Student: The target is an ASCH domain-containing protein from Euryarchaeota.

Target sequence: MREPFASMIVRGEKKWEIRKTNTNIRGEVIILSQGYALGKAKLADVLGPFTVEELLEFKDYHRADEDFLRSYSGGKKLYAWVFEEPEEFEKKVRVKIPRGAQVWVKID

Starting nanobody, numbered sequentially like the target: QLQLVESGGGLVQAGGSMRLSCAASRNINNDSMGWHRQAPGKQRELVAKILKDWTYIADSVKGRFTISRDNTKNTVYLQMNSLKVEDTAVYYCAARELGTGDEYWGQGTQVTVSS

The two are predicted to dock like this:
Amino acid sequence: MREPFASMIVRGEKKWEIRKTNTNIRGEVIILSQGYALGKAKLADVLGPFTVEELLEFKDYHRADEDFLRSYSGGKKLYAWVFEEPEEFEKKVRVKIPRGAQVWVKID
Amino acid sequence: QLQLVESGGGLVQAGGSMRLSCAASRNINNDSMGWHRQAPGKQRELVAKILKDWTYIADSVKGRFTISRDNTKNTVYLQMNSLKVEDTAVYYCAARELGTGDEYWGQGTQVTVSS
């Protein structure tokens, strides 16, 4: 996810992150964008699969416009990763993609 | 296969309230459920949608209408408050099954708001 989407998630301005893939990951995750950890949120659910047309009715939650969704999807179905309990860090933290027990969501 | 049956429509005075019900023939957990309306001489318009606990309400009725569901009864509701004459329409329950995109429609129920 590009800015402003990543910042919107950690600020609670956007609740759904639209992705091409499903995931079984649930619980607290660190939100990453362009090599920085911006904050954390709870990955509470994954909805879908959706068509772009279906997602347009829920734009208030994902904040993506039609042109973005059609370009991103490439004609494939999409999933909404539902985030709750967002917390923005006071300052960005430079990170590399970790290997290990920590859970990270790369949004870029 | 999904059947949808609307009920609760009728005549109401302006400023009044009414609740529409849409009973589904199976669980609707994997369906985006919605209400549409069509006034005489107008195109059908989306009024509200619900998917699990996530809702959409059209601007024309925001603050006056709410949508909800009762999973134990496989039923979706449209609560309509502060009704106006311009809310007069046939109201249709609709479902779209996630994944397949299959659409299902009820037969509609008339709502008439008198001044």
């Amino acid at each position: 996810m590009r800015e402003p989407f990543a910042s919107m998630i950690v600020r609670g301005e956007k609740k759904w992150e639209i992705r091409k893939t499903n995931t079984n990951i649930r619980g607290e995750v660190i939100i990453l964008s362009q090599g920085y950890a911006l904050g954390k949120a709870k990955l509470a659910d994954v909805l879908g699969p959706f068509t772009v047309e279906e997602l347009l009715e829920f734009k208030d939650y994902h904040r993506a416009d039609e042109d973005f969704l059609r370009s991103y999807s490439g004609g494939k179905k999409l999933y909404a990763w539902v985030f709750e309990e967002p917390e923005e860090f006071e300052k960005k933290v430079r990170v590399k993609i970790p290997r290990g027990a920590q859970v990270w969501v790369k949004i870029d | 296969q999904l059947q949808l049956v609307e009920s609760g429509g009728g005549l109401v005075q302006a400023g009044g309230s009414m609740r529409l019900s849409c009973a589904a023939s199976r669980n609707i957990n994997n369906d985006s459920m919605g209400w549409h309306r069509q006034a005489p001489g107008k195109q059908r318009e989306l009024v509200a949608k619900i998917l699990k606990d996530w809702t959409y309400i059209a601007d024309s009725v925001k603050g006056r209408f709410t949508i909800s569901r009762d999973n134990t009864k496989n039923t979706v509701y449209l609560q309509m408050n502060s009704l106006k004459v311009e809310d007069t329409a046939v109201y249709y329950c609709a479902a779209r099954e996630l994944g397949t995109g299959d659409e299902y429609w009820g037969q509609g129920t008339q709502v008439t708001v008198s001044s």

All structures and outcomes here are predictions from a structural model, unverified by measurement.

Does K to R at position 52 disrupt the binder's association with the target?

Tutor: No, predicted association is about the same. Either side chain forms a salt bridge with target D45 and rests against target L47, so arginine appears to add nothing. The starting design remains the incumbent.

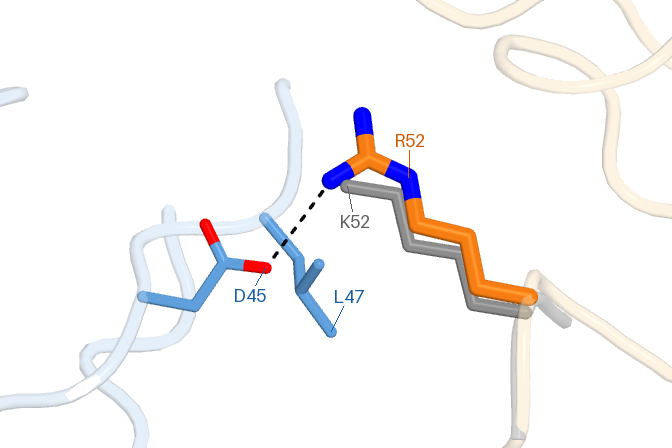
K to R at position 52 near target D45 and L47, with the old side chain gray, the new one orange and target residues blue. Throughout, dashed lines are the polar contacts of just the one model drawn; the text counts only contacts that most of the models share.

Student: How does binding shift, if at all, with K to Y at position 52?

Tutor: Predicted binding shifts sharply downward. Tyrosine cannot form the salt bridge with target D45, a plausible cause, though this design's pose is too uncertain to interpret. K52 stays.

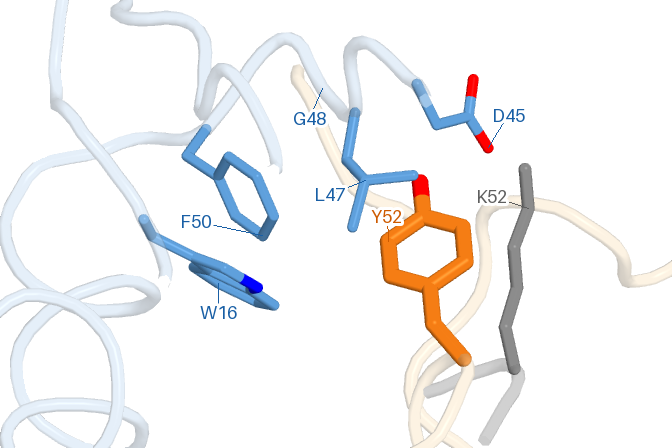
K to Y at position 52, near target W16, D45 and L47.

Student: Does K to H at position 49 leave binding intact?

Tutor: No, it impairs predicted binding, so K49 stays. Lysine lies against target E57, and a shorter, mostly neutral histidine may suit that acidic neighbor less well. There is no reliable pose to check this against.

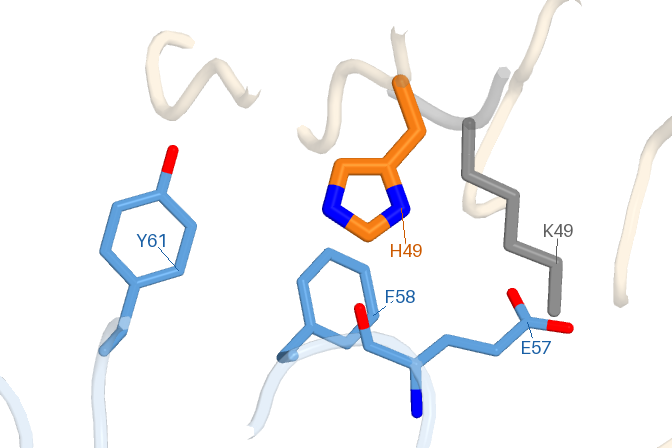
K to H at position 49, near target E57, F58 and Y61.

Student: Does S to I at position 32 disrupt association?

Tutor: No, modelled association is strongly promoted. In CDR1, serine only grazes target F58, whereas isoleucine nestles against target helix residues E54 and F58. The larger hydrophobic side chain probably fills space that serine leaves open. Although binder L51 loses its contact with F58, this design becomes the incumbent.

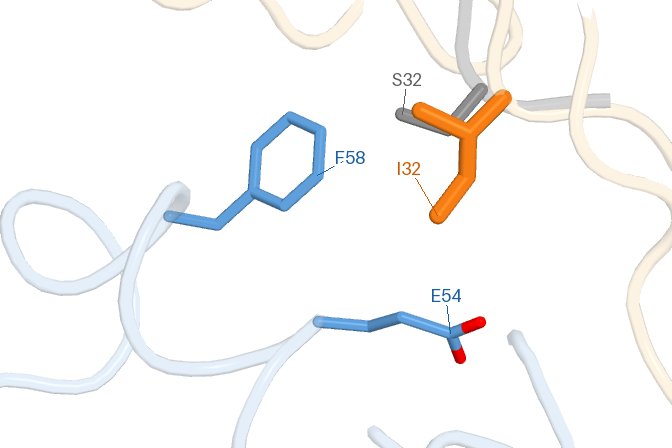
S to I at position 32, near target E54 and F58.

Student: Can you tell me how binding shifts with T to Q at position 55?

Tutor: It is predicted to shift downward. Both residues make a backbone hydrogen bond with target Y61, so the contacts don't explain the drop. T55 stays.

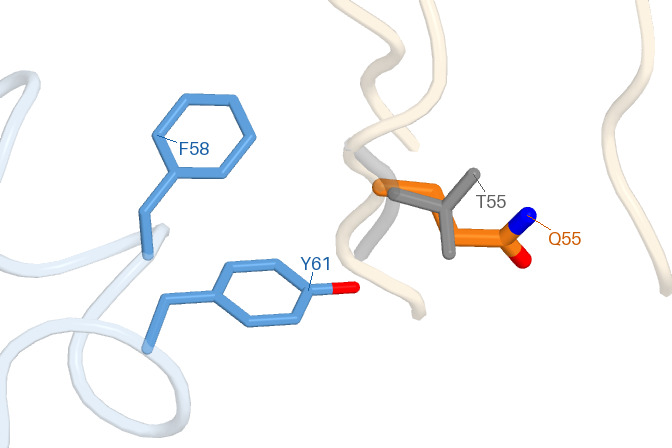
T to Q at position 55, near target F58 and Y61.

Student: Does L to F at position 51 leave binding intact?

Tutor: No, computed binding is impaired. Leucine sits against target F50. Phenylalanine reaches target L47 as well, while binder I32 loses touch with target F58. The rigid ring may fit less comfortably despite its added contact, and L51 stays.

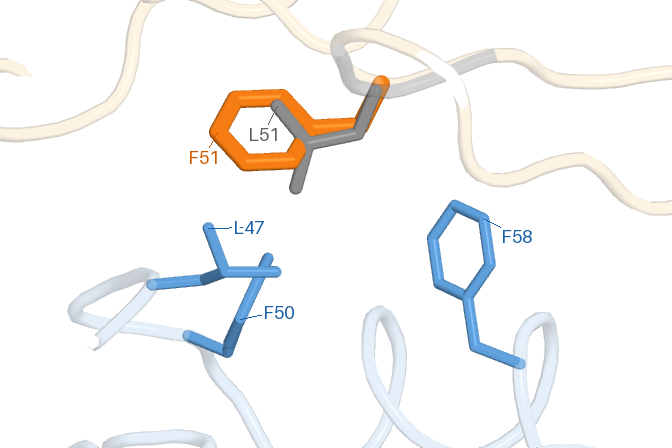
L to F at position 51, near target L47, F50 and F58.

Student: Does G to A at position 99 disrupt association?

Tutor: No, predicted association is promoted, and this design becomes the incumbent, carrying I32 with it. Glycine only brushes target P49 and K77, and alanine makes no consistent target contact. Meanwhile, binder R96 comes near the similarly charged K77, and binder I32 loses target F58. These changes don't explain the gain. Alanine might stiffen CDR3 usefully, but that is conjecture.

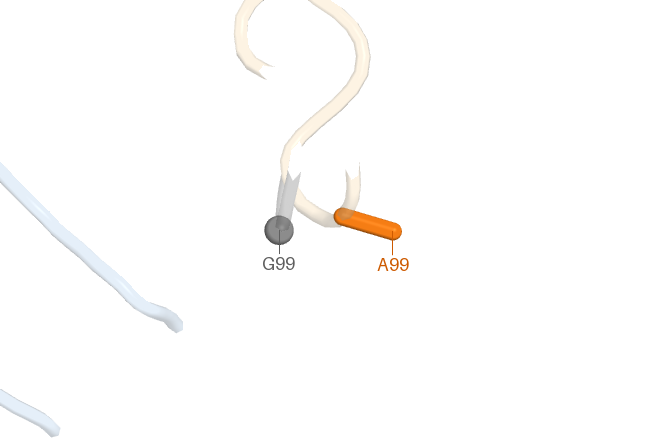
G to A at position 99, with the old binder laid onto the new pose.

Student: How does binding shift, if at all, with Y to E at position 56?

Tutor: It shifts far downward in the prediction. Tyrosine lies against target E57, while glutamate contacts target F58 and brings negative charge close to target D60. Repulsion probably outweighs the packing that binder I32 and L51 regain with F58. Y56 stays.

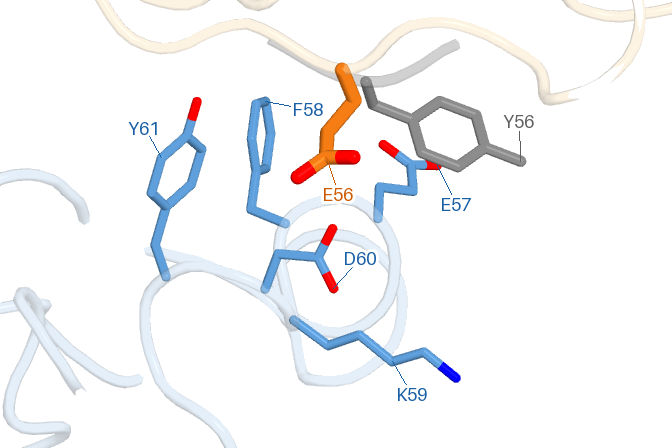
Y to E at position 56, near target E57, F58 and D60.

Student: Does R to T at position 96 leave binding intact?

Tutor: No, it is expected to impair binding. Arginine packs against target E54, forms a salt bridge with it and hydrogen-bonds to the backbone of target P49. Short, neutral threonine hardly reaches E54. Arginine's interactions seem worth its uneasy proximity to target K77, and R96 stays.

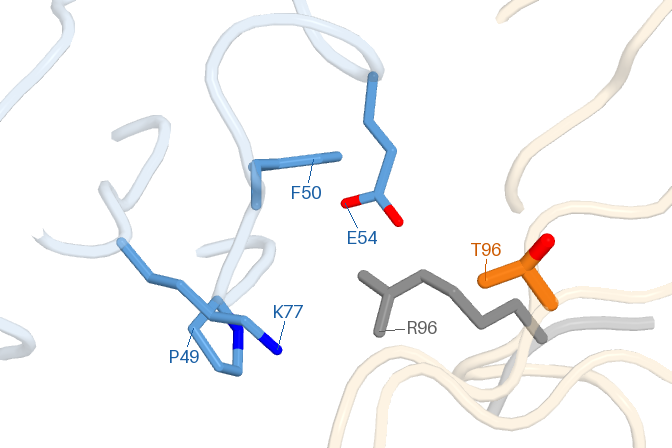
R to T at position 96, near target P49, E54 and K77.

Student: With I32 and A99 now in place, does K to R at position 52 disrupt association?

Tutor: Yes, this time predicted association is weakened. Both residues keep the salt bridge to target D45 and the contact with target L47, so the cause is not evident. A mutation that is neutral in one design can be costly in another. K52 stays.

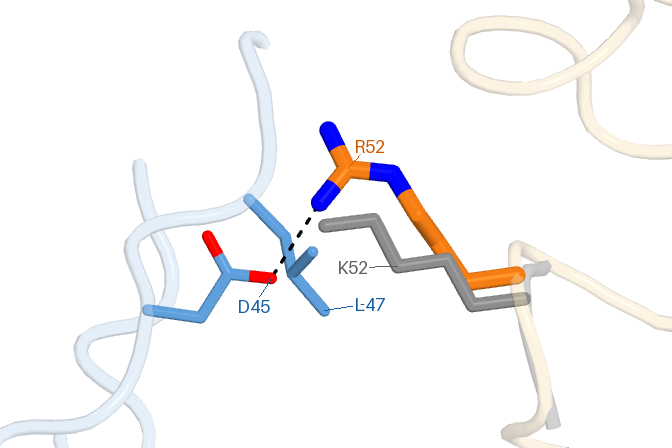
K to R at position 52, beside target D45 and L47.

Student: Could you tell me how binding shifts with L to V at position 98?

Tutor: Modelled binding shifts steeply downward. Leucine spans G48 and F50 in a target loop, but valine touches only G48. The shorter side chain apparently cannot reach the aromatic ring, so L98 stays.

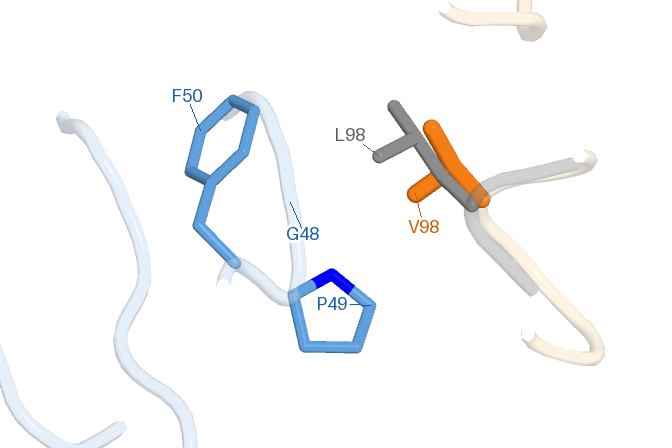
L to V at position 98, near target G48, P49 and F50.

Student: Does L to I at position 98 leave binding intact?

Tutor: No, it greatly impairs predicted binding. Isoleucine contacts target G48 and P49 but also misses F50, and binder L51 loses a contact with target L47. Isoleucine is as large as leucine but, like valine, branches next to the backbone. That suggests shape matters here beyond hydrophobicity. L98 stays.

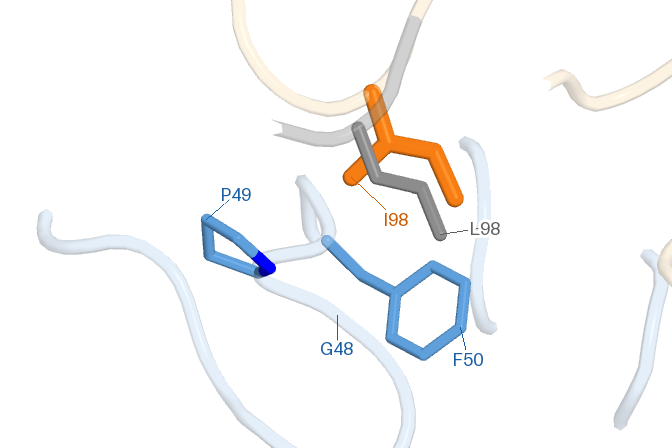
L to I at position 98, near target G48, P49 and F50.

Student: Does T to V at position 55 disrupt association?

Tutor: No, computed association is essentially unaffected. The backbone hydrogen bond with target Y61 persists. Valine resembles threonine in shape but lacks its hydroxyl, so that group looks dispensable. The incumbent stands.

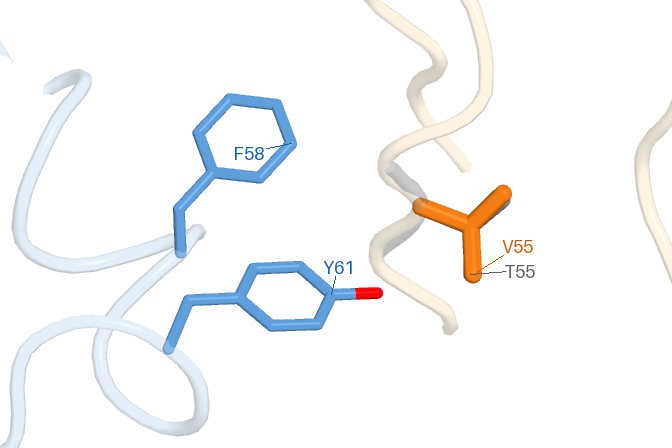
T to V at position 55, near target F58 and Y61.

Student: How does binding shift, if at all, with Y to D at position 56?

Tutor: Predicted binding falls a long way. Aspartate gives up tyrosine's contact with target E57 and sits near target D60. Binder K49 trades its salt bridge with E57 for a hydrogen bond to that residue's backbone and contact with target F58. Binder L46 also loses E57, and binder I32 swaps target F50 for F58. Both acidic replacements fare badly, which points to repulsion and lost aromatic packing. Y56 stays.

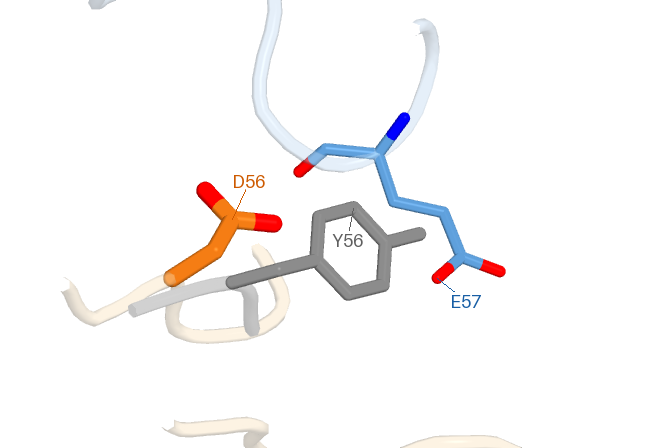
Y to D at position 56, near target E57.

Student: Does N to D at position 29 leave binding intact?

Tutor: Yes, modelled binding is essentially untouched. Neither residue makes lasting contact with the target, which probably explains why negative charge is tolerated here. The incumbent keeps N29.

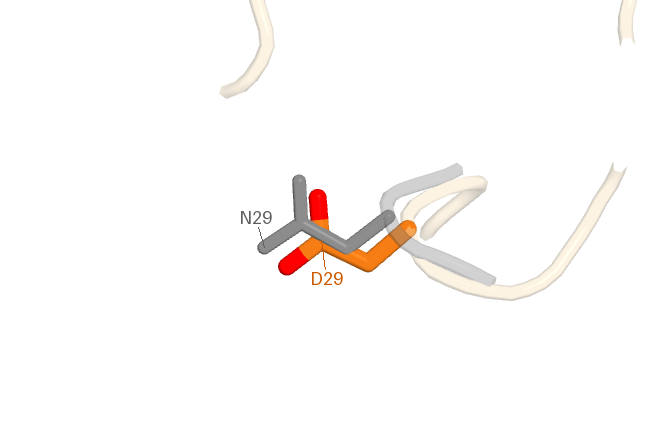
N to D at position 29, with no target residue close enough to draw.

Student: Does T to M at position 55 disrupt association?

Tutor: No, association is predicted to stay about level, and the incumbent stands. Methionine also preserves the backbone hydrogen bond with target Y61. A backbone interaction may allow varied side chains, though that leaves glutamine's poorer result unexplained.

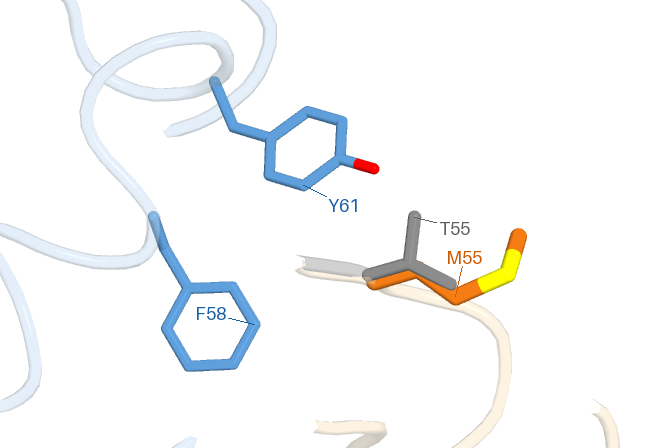
T to M at position 55, near target F58 and Y61.

Student: Which design ranks best overall?

Tutor: The one combining S to I at position 32 with G to A at position 99. It is predicted to bind far better than the start, with a confidently modelled interface.

Its sequence: QLQLVESGGGLVQAGGSMRLSCAASRNINNDIMGWHRQAPGKQRELVAKILKDWTYIADSVKGRFTISRDNTKNTVYLQMNSLKVEDTAVYYCAARELATGDEYWGQGTQVTVSS

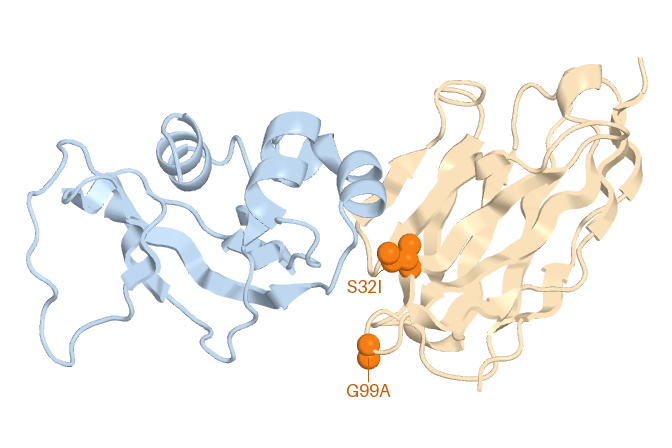
The final complex, with the target pale blue, the binder pale orange and the changed side chains, I32 and A99, as orange spheres.

Student: What does this target want from a binder?

Tutor: The predictions favor well-fitted aliphatic side chains around target F50: isoleucine at binder position 32 and leucines at 51 and 98. Aromatics extend the interface, with binder Y56 against target E57 and binder W54 against target K15, W16, Y61 and V82, although no design varies W54.

They also favor long, positive side chains facing the target's acids, pairing binder K49 with target E57, binder K52 with target D45, and binder R96 with target E54. Elsewhere in the binder, alanine is preferred to glycine at 99, position 55 accepts threonine, valine or methionine, and 29 tolerates aspartate.

The predictions argue most strongly against acidic residues at binder position 56, valine or isoleucine at 98, and tyrosine at 52. They also disfavor histidine at 49, phenylalanine at 51, glutamine at 55, threonine at 96 and, in the final design, arginine at 52.